The site on this bacterial acyl carrier protein posed a mixed chemical problem: exposed leucine and phenylalanine side chains lay among acidic residues, so a binder had to cover a greasy patch while accommodating the negative charge around it. Nothing was tested at the bench, and all structures and effects on binding came from computation.

Target sequence: MTVTANETFAADAVAAHLKQFIVDALFIDMEPAEITDDMLLGTDVGVDSLGFAELLAHLEDEYGISVTDGEFVPDNFATVGRIVALVGRKLAG

Starting minibinder, 66 residues: PPYFFDNLFETAPPEELAVFLRVFRRARAAGRYRRSRRGGPPTAEQLELERLVEEALAEGRREAAA

Predicted structure:
Amino acid sequence: MTVTANETFAADAVAAHLKQFIVDALFIDMEPAEITDDMLLGTDVGVDSLGFAELLAHLEDEYGISVTDGEFVPDNFATVGRIVALVGRKLAG
Amino acid sequence: PPYFFDNLFETAPPEELAVFLRVFRRARAAGRYRRSRRGGPPTAEQLELERLVEEALAEGRREAAA
């Protein structure tokens, strides 16, 4: 890992953290490593709608970002990869 | 049978997701949301949240149709 906190976004660290949160906090019966960045969190992993809202709240708390109502949509939350991209955009802005 | 929150996120239009999030945020901020433990039944707070969301969505649908 070559990325630092100095305005540099550590995407792979965020992805790993999200996979751990999903397993531990949302009670998903998988190992974190089994969740790939491209898996559909709803259909492939089993995150329900409350789980997506909990993910949003966790991201706001963990990274100090504010996710808007317009950003709480499947295009942004469908996969770990999309969520990581959203976090990166919010931190940059 | 499907649990109300199983597929709301993937089936509802963006304006309904915004309503869901607003109700969820209000409940969480008031300390009225608590996640059930793995394998446990939904908490009373989860069931109340479901009712609040259902009613808010139904009201919004009636207003949009009017």

The binder's first two helices laid F5, F9, F20, L21 and F24 against the target's hydrophobic patch, while its R25, R28 and R35 paired with target carboxylates. Each variant was built on the baseline, the best design up to that point, and compared with it.

In the variant with D to H at position 6, P to V at 14 and R to E at 25, predicted recognition of the target was about equal to the baseline's. Binder R25 had formed salt bridges with target E60 and D69 and a hydrogen bond to the V67 backbone; glutamate lost these and faced E60 with like charge. H6 removed a similar repulsion from target D48, and V14 grazed target V73. Either those bridges mattered little or the changes offset one another.

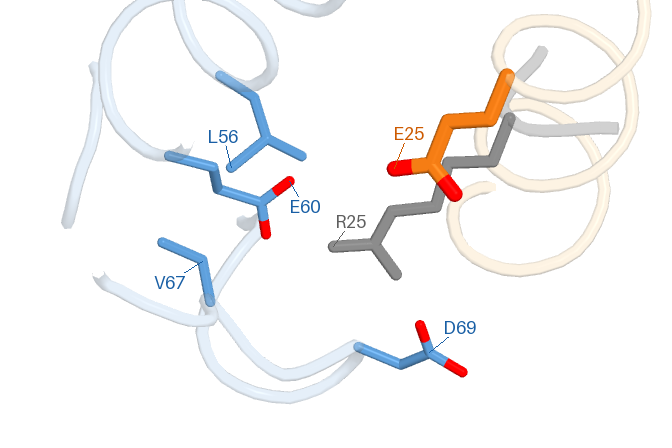
R to E at binder position 25 near target L56, E60, V67 and D69, with the old side chain gray, the new one orange and target residues blue. Only one of the repeated predictions is pictured each time, with dashes for its possible hydrogen bonds; the text goes by what most predictions agree on, which may be fewer bonds.

Carrying F to Y at position 9 and L to P at 17, the binder was impaired in modelled binding. Binder F9 had touched target S49, F52, F72, V73, P74 and F77, with a backbone hydrogen bond to S49. Tyrosine here reached only F72, V73 and P74. Proline lacks a backbone NH and may have disturbed the second helix, shifting the ring.

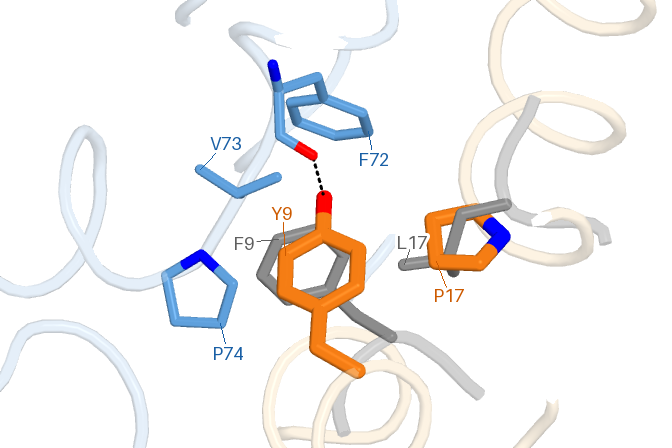
F to Y at position 9 and L to P at 17 near target F72, V73 and P74, with the old binder overlaid on the new pose.

With F to I at position 9 and L to I at 17 in place, the binder was predicted to underperform the baseline. I9 kept the hydrophobic neighbours but lost both the contact and the hydrogen bond with target S49. Closer packing of I17 against target F72 did not compensate, suggesting that a short, branched side chain spanned the pocket less well than a ring.

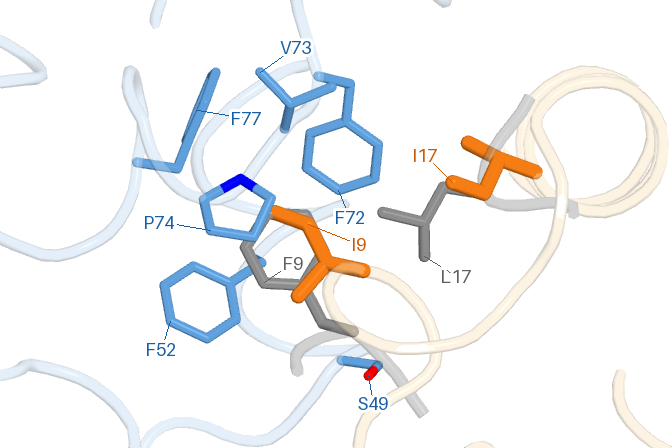
F to I at position 9 and L to I at 17, with target S49, F52, F72, V73, P74 and F77.

The variant combining D to E at position 6 with F to Y at 9 roughly matched the baseline in computed binding. E6 made no lasting target contact. Y9 retained all of phenylalanine's contacts and added a hydrogen bond to the target's V73 backbone. The pocket could evidently accept tyrosine, which cast suspicion on the proline in the earlier pairing.

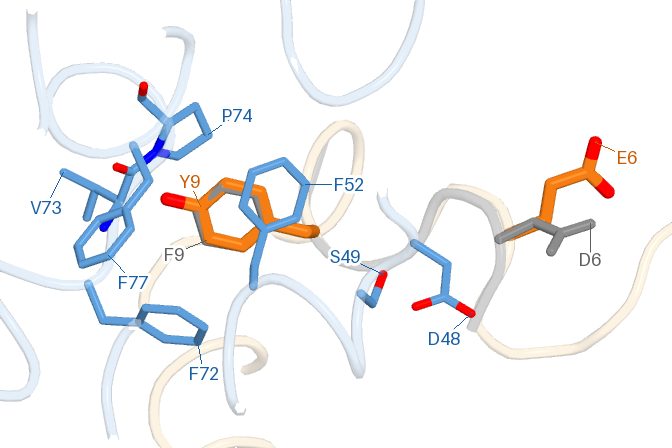
F to Y at position 9 and D to E at 6, with target D48, S49, F52 and F72 among the residues drawn.

Edited by L to I at position 57 and G to H at 60, the binder was expected to hold the target more strongly. Both positions lay in its third helix, away from the target, and binder F5 actually lost its backbone-to-backbone hydrogen bond with target S49. The contacts did not explain the gain, though replacing a flexible glycine may have steadied the helix. This variant became the baseline.

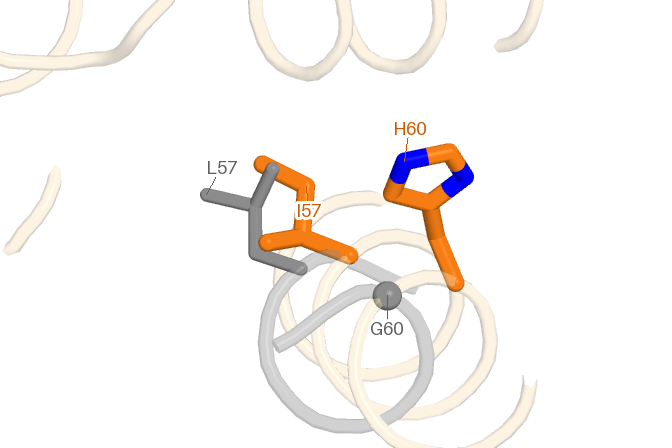
L to I at position 57 and G to H at 60, with no target residue near enough to draw.

In the variant with F to L at position 9 and E to D at 10, modelled recognition was poorer than the baseline's. Leucine still met target F52, F72, V73 and P74 but lost S49 and F77, while position 10 only brushed P74 with either acid. Although binder F5 regained its backbone bond, the result again suggested that position 9 needed an aromatic ring's reach.

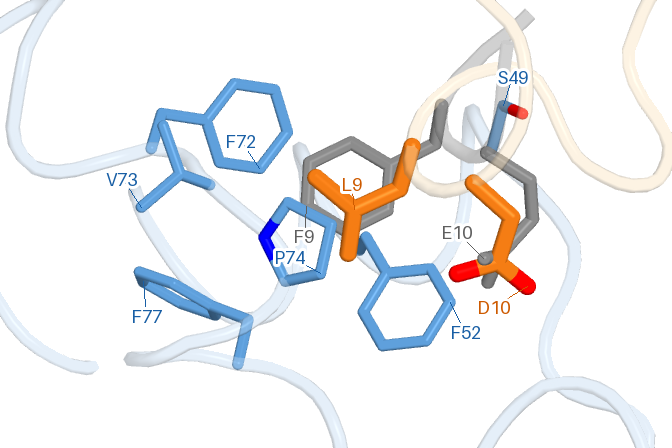
F to L at position 9 and E to D at 10, with target S49, F52, F72, V73, P74 and F77.

Carrying N to T at position 7 and E to D at 16, the binder was essentially unchanged in predicted binding. Position 7 skimmed target S49 before and after, and position 16 stayed clear of the target. New backbone hydrogen bonding between binder D6 and S49 brought no evident benefit, and the baseline stood.

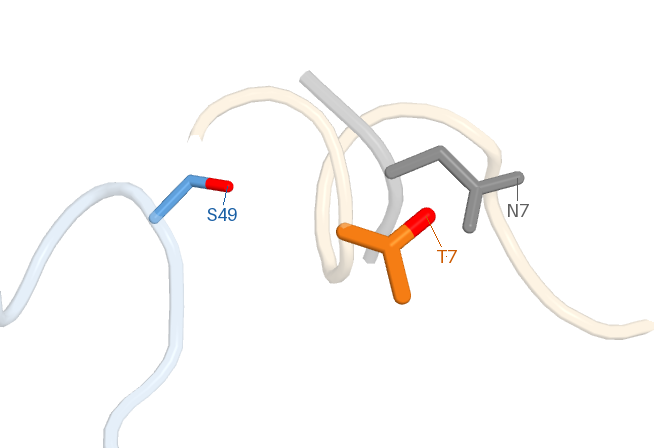
N to T at position 7 beside target S49.

With P to S at position 1, Y to P at 3 and Q to E at 46 in place, the binder was predicted to outbind the baseline. S1 made a hydrogen bond to target D48, which proline had not. P3 stayed off the target, and E46 rested against target L50 as glutamine had. Binder F5 recovered its backbone bond to target S49, and binder R38 gained one to the target's F27 backbone. These bonds plausibly helped, although no swap could be credited alone. All three were carried into the new baseline.

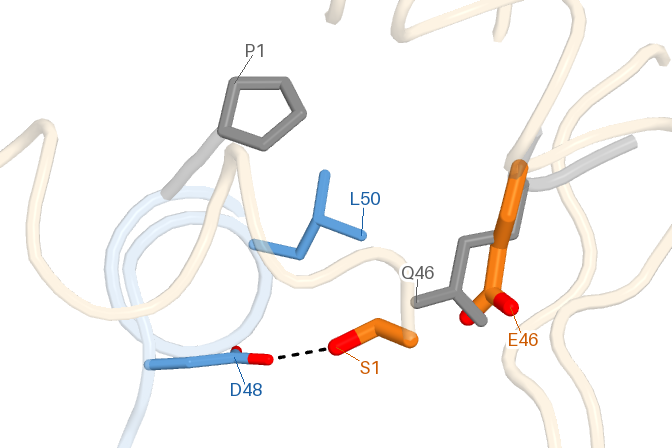
Q to E at position 46 and P to S at 1, with target D48 and L50.

The variant with S to H at position 1, P to Y at 2 and E to W at 46 fell far below the baseline in modelled binding. H1 gave up the hydrogen bond to target D48, and Y2 found no partner. W46 still lay against target L50, so its larger surface bought no new partner there. The lost bond may have contributed, but hardly explained so large a drop.

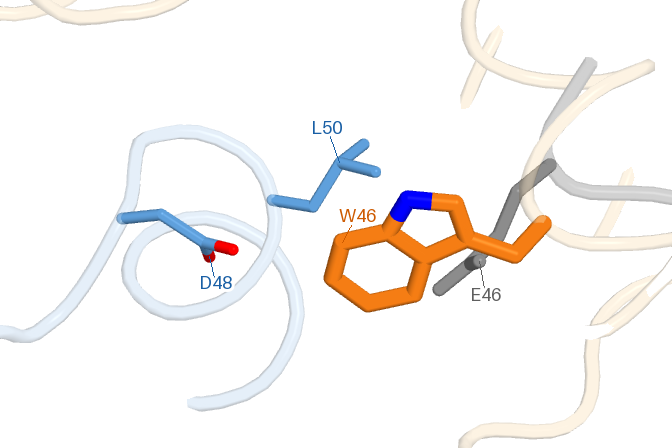
E to W at position 46, with target D48 and L50.

Edited by F to W at position 20 and R to V at 37, the binder was expected to bind much less strongly. W20 touched the same target residues as phenylalanine, S49, L50, A53 and F72, and position 37 remained marginal to target F27. The contacts offered no explanation; the indole may have been too bulky for this central position, or the binder's loop may have needed its arginine.

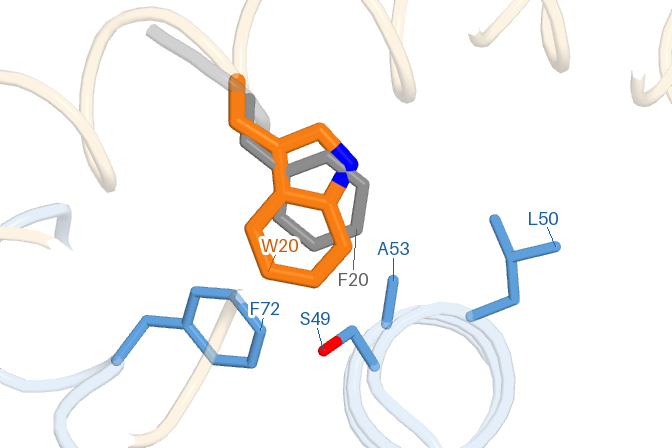
F to W at position 20 among target S49, L50, A53 and F72.

In the variant with D to K at position 6, P to L at 14 and R to M at 28, predicted recognition was far poorer. Binder R28 had lain across target A57 and paired with D61; uncharged methionine did neither. K6 and L14 had no stable target contacts. The pose shifted, and binder R22, Y33 and R35 lost contacts too, consistent with R28 acting as an anchor, though the other swaps could have contributed.

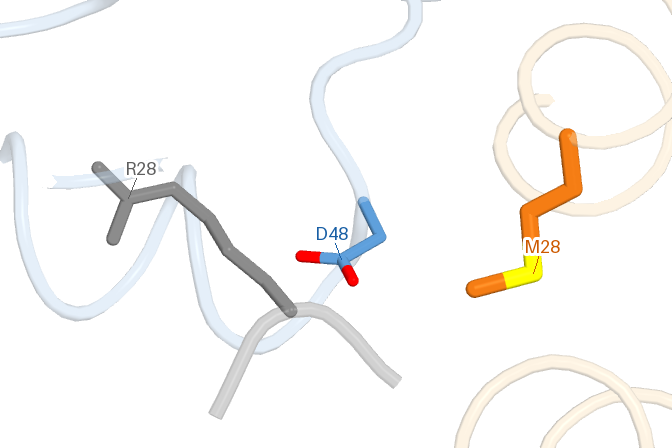
R to M at position 28, with target D48 drawn and the old binder overlaid on the new pose.

Carrying L to I at position 21, F to V at 24 and E to D at 46, the binder was severely impaired in computed binding. I21 kept target L56 and F72 and added A53, but V24 no longer reached target E54, and D46 fell short of L50. Binder Y33, R35 and R38 also lost contacts with target L50 or F27. Shortening two side chains probably left that flank poorly supported.

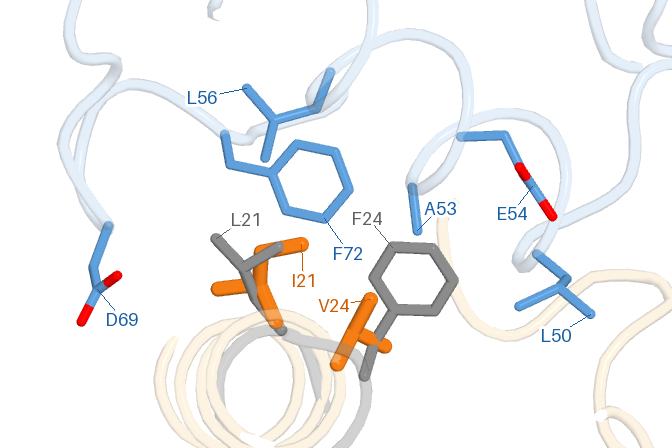
L to I at position 21 and F to V at 24, with target L50, A53, E54, L56, D69 and F72.

With F to V at position 5 and R to T at 37 in place, the binder was predicted to trail the baseline by a wide margin. Binder F5 had covered target S49 and L50 and hydrogen-bonded to S49 through its backbone; valine kept none of this. The ring had probably held that backbone in position. However, this was also another large drop involving R37, despite its faint contact with target F27.

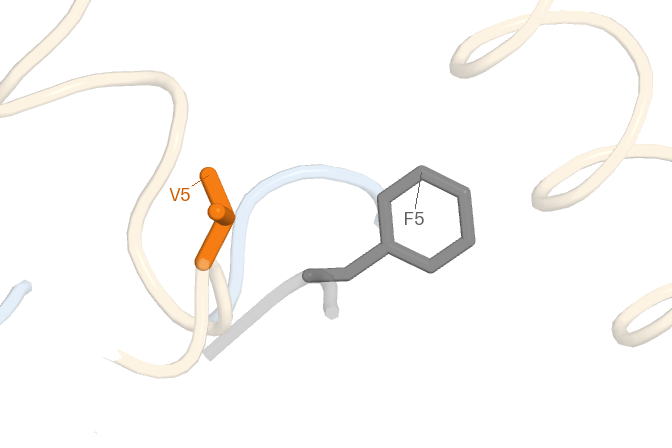
F to V at position 5, with the old binder overlaid on the new pose and no target residue near enough to draw.

The variant with L to E at position 17 and A to G at 18 greatly underperformed the baseline in modelled binding. Leucine had skirted target F72, V73 and P74, whereas glutamate brushed only F72, and glycine loosened position 18's contact with target D69. A charge beside the hydrophobic patch and a more flexible second helix were both plausible costs.

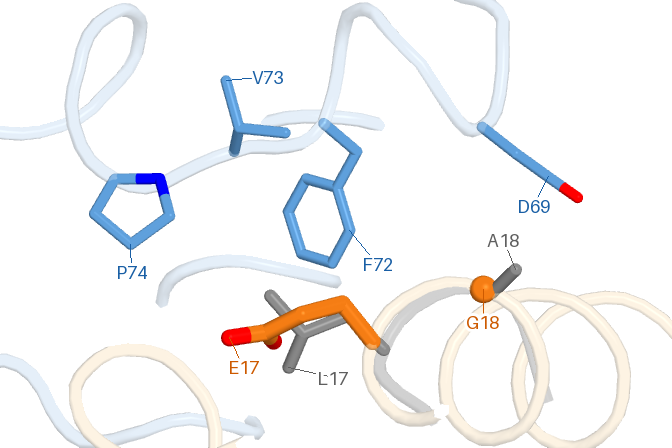
L to E at position 17 and A to G at 18, with target D69, F72, V73 and P74.

Edited by Y to R at position 33, R to E at 38 and L to I at 49, the binder was expected to bind far less strongly. Binder Y33 had covered target L50 and hydrogen-bonded to E54, R38 had engaged target F27 and D29, and binder L49 had just reached L50. The variant could not be placed reliably, so its contacts were unknown. Losing the ring and bringing an acid near D29 were reasonable suspects.

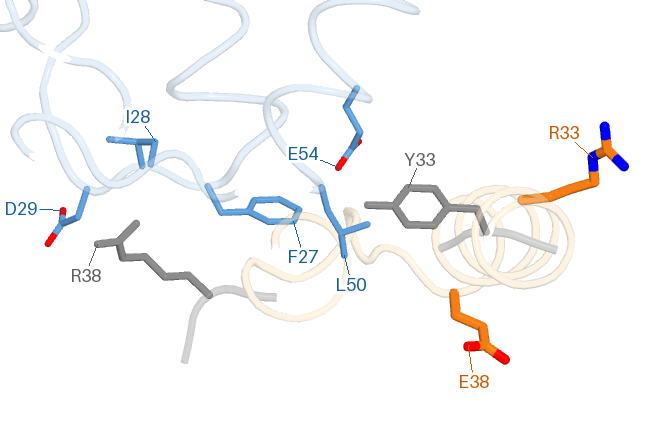
Y to R at position 33 and R to E at 38, overlaid on the earlier design's pose, with target F27, I28, D29, L50 and E54.

In the variant with S to P at position 1, E to Q at 10 and E to Q at 46, computed recognition was poorer than the baseline's. Two swaps restored starting residues, and the hydrogen bond to target D48 disappeared, along with binder F5's backbone-to-backbone bond to S49. Q10 kept its light contacts with target G42, F52 and P74, and Q46 stayed against L50. This supported a role for S1 or E46 without separating them.

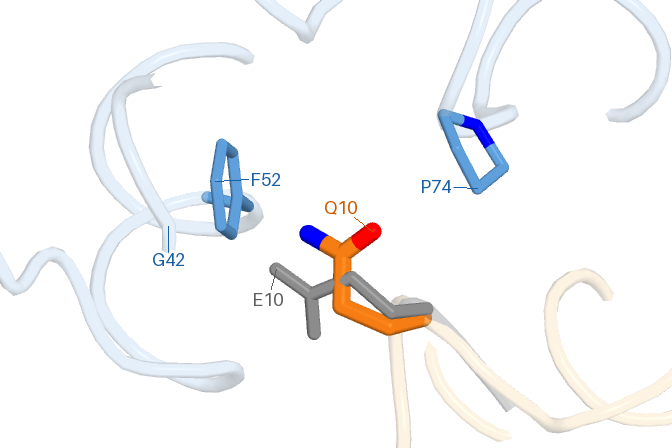
E to Q at position 10 near target G42, F52 and P74.

Carrying F to Y at position 9 and L to D at 21, the binder was about unchanged in predicted binding. Y9 again filled its pocket and bonded to the target's V73 backbone. D21 kept target F72 but lost L56, while binder F20 lost F72 and R25 lost D69 and V67. Such tolerance was surprising for an acid at a hydrophobic contact; the tyrosine bond and new packing elsewhere may have compensated. The baseline stayed.

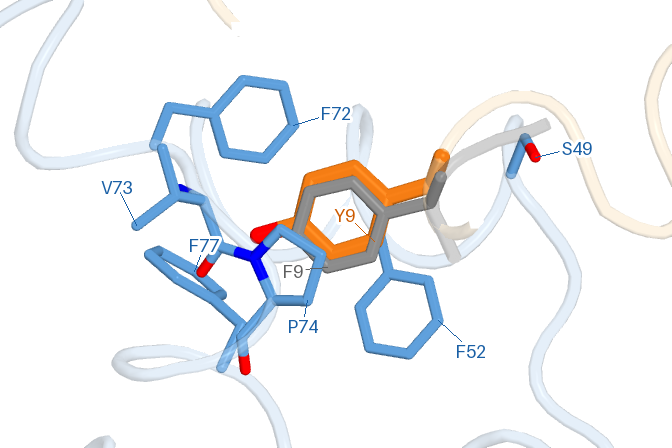
F to Y at position 9, with target S49, F52, F72, V73, P74 and F77.

With L to P at position 8, E to D at 10 and L to P at 17 in place, the binder was predicted to fall well short of the baseline. P8 met target S49 and F52 but lost leucine's backbone hydrogen bond to S49. D10 drifted toward target T43, and P17 only grazed F72. Binder F9 also lost S49, and S1 lost D48, suggesting that the prolines had distorted the helices presenting the interface.

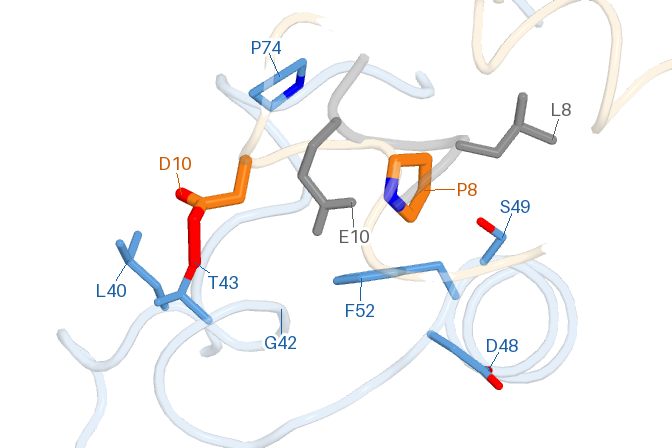
L to P at position 8 and E to D at 10, with target G42, T43, D48, S49 and F52 among the residues drawn.

The variant with R to Q at position 25 and E to R at 46 lagged far behind the baseline in modelled binding. Q25 lost the salt bridges to target E60 and D69 and the bond to V67. R46 gained a bridge to target D48, but binder S1 lost its bond there, F5 lost packing against S49, and Y33 lost its bond to E54. Since an earlier variant had tolerated losing R25, disruption by R46 was at least as plausible a cause.

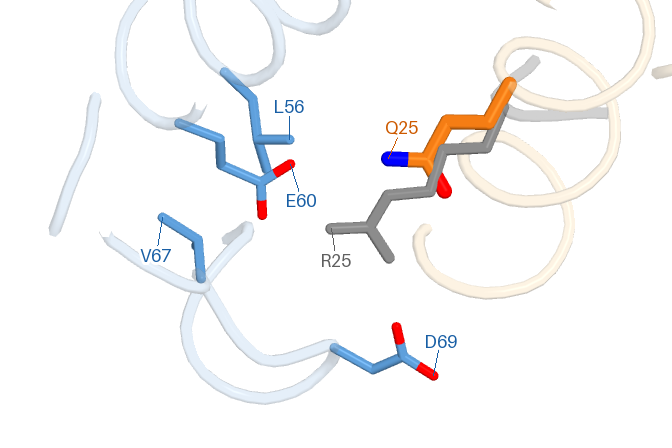
R to Q at position 25, with target L56, E60, V67 and D69.

The best design overall therefore carried P to S at position 1, Y to P at 3, Q to E at 46, L to I at 57 and G to H at 60. Its predicted binding was far better than the starting design's, with a confidently modelled interface.

Final sequence: SPPFFDNLFETAPPEELAVFLRVFRRARAAGRYRRSRRGGPPTAEELELERLVEEAIAEHRREAAA

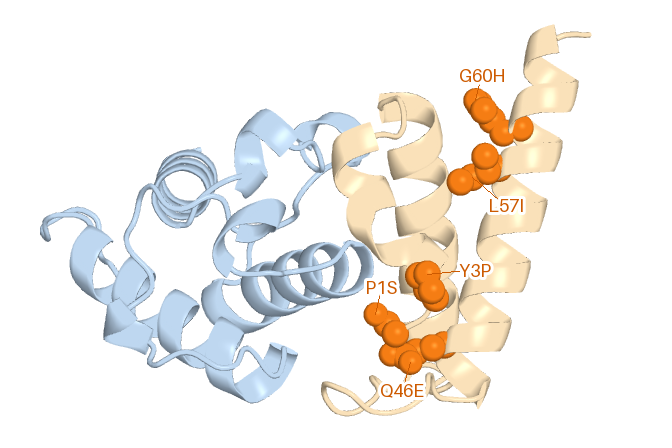
The final complex, with the target pale blue, the binder pale orange and side chains that differ from the start as orange spheres.

The predictions favored an aromatic core: phenylalanine or tyrosine at binder position 9 in the pocket lined by target F52, F72, V73, P74 and F77, and phenylalanines at 5, 20 and 24 along target S49, L50, A53 and E54. Around it, they favored backbone hydrogen bonds to target S49, binder S1 at target D48, E46 against target L50, and Y33, R28 and R38 facing target E54, D61 and F27, respectively. Binder positions 6, 7, 16 and 21 looked more forgiving, and the value of R25 remained uncertain.

Since swaps always came in groups, the cautions were likewise inferences. The predictions disfavored shrinking the core rings, tryptophan at 20, proline at 8 or 17, acid at 17 with glycine at 18, and replacing R37 or E46. An added salt bridge was no guarantee of better predicted binding, even on this acidic target.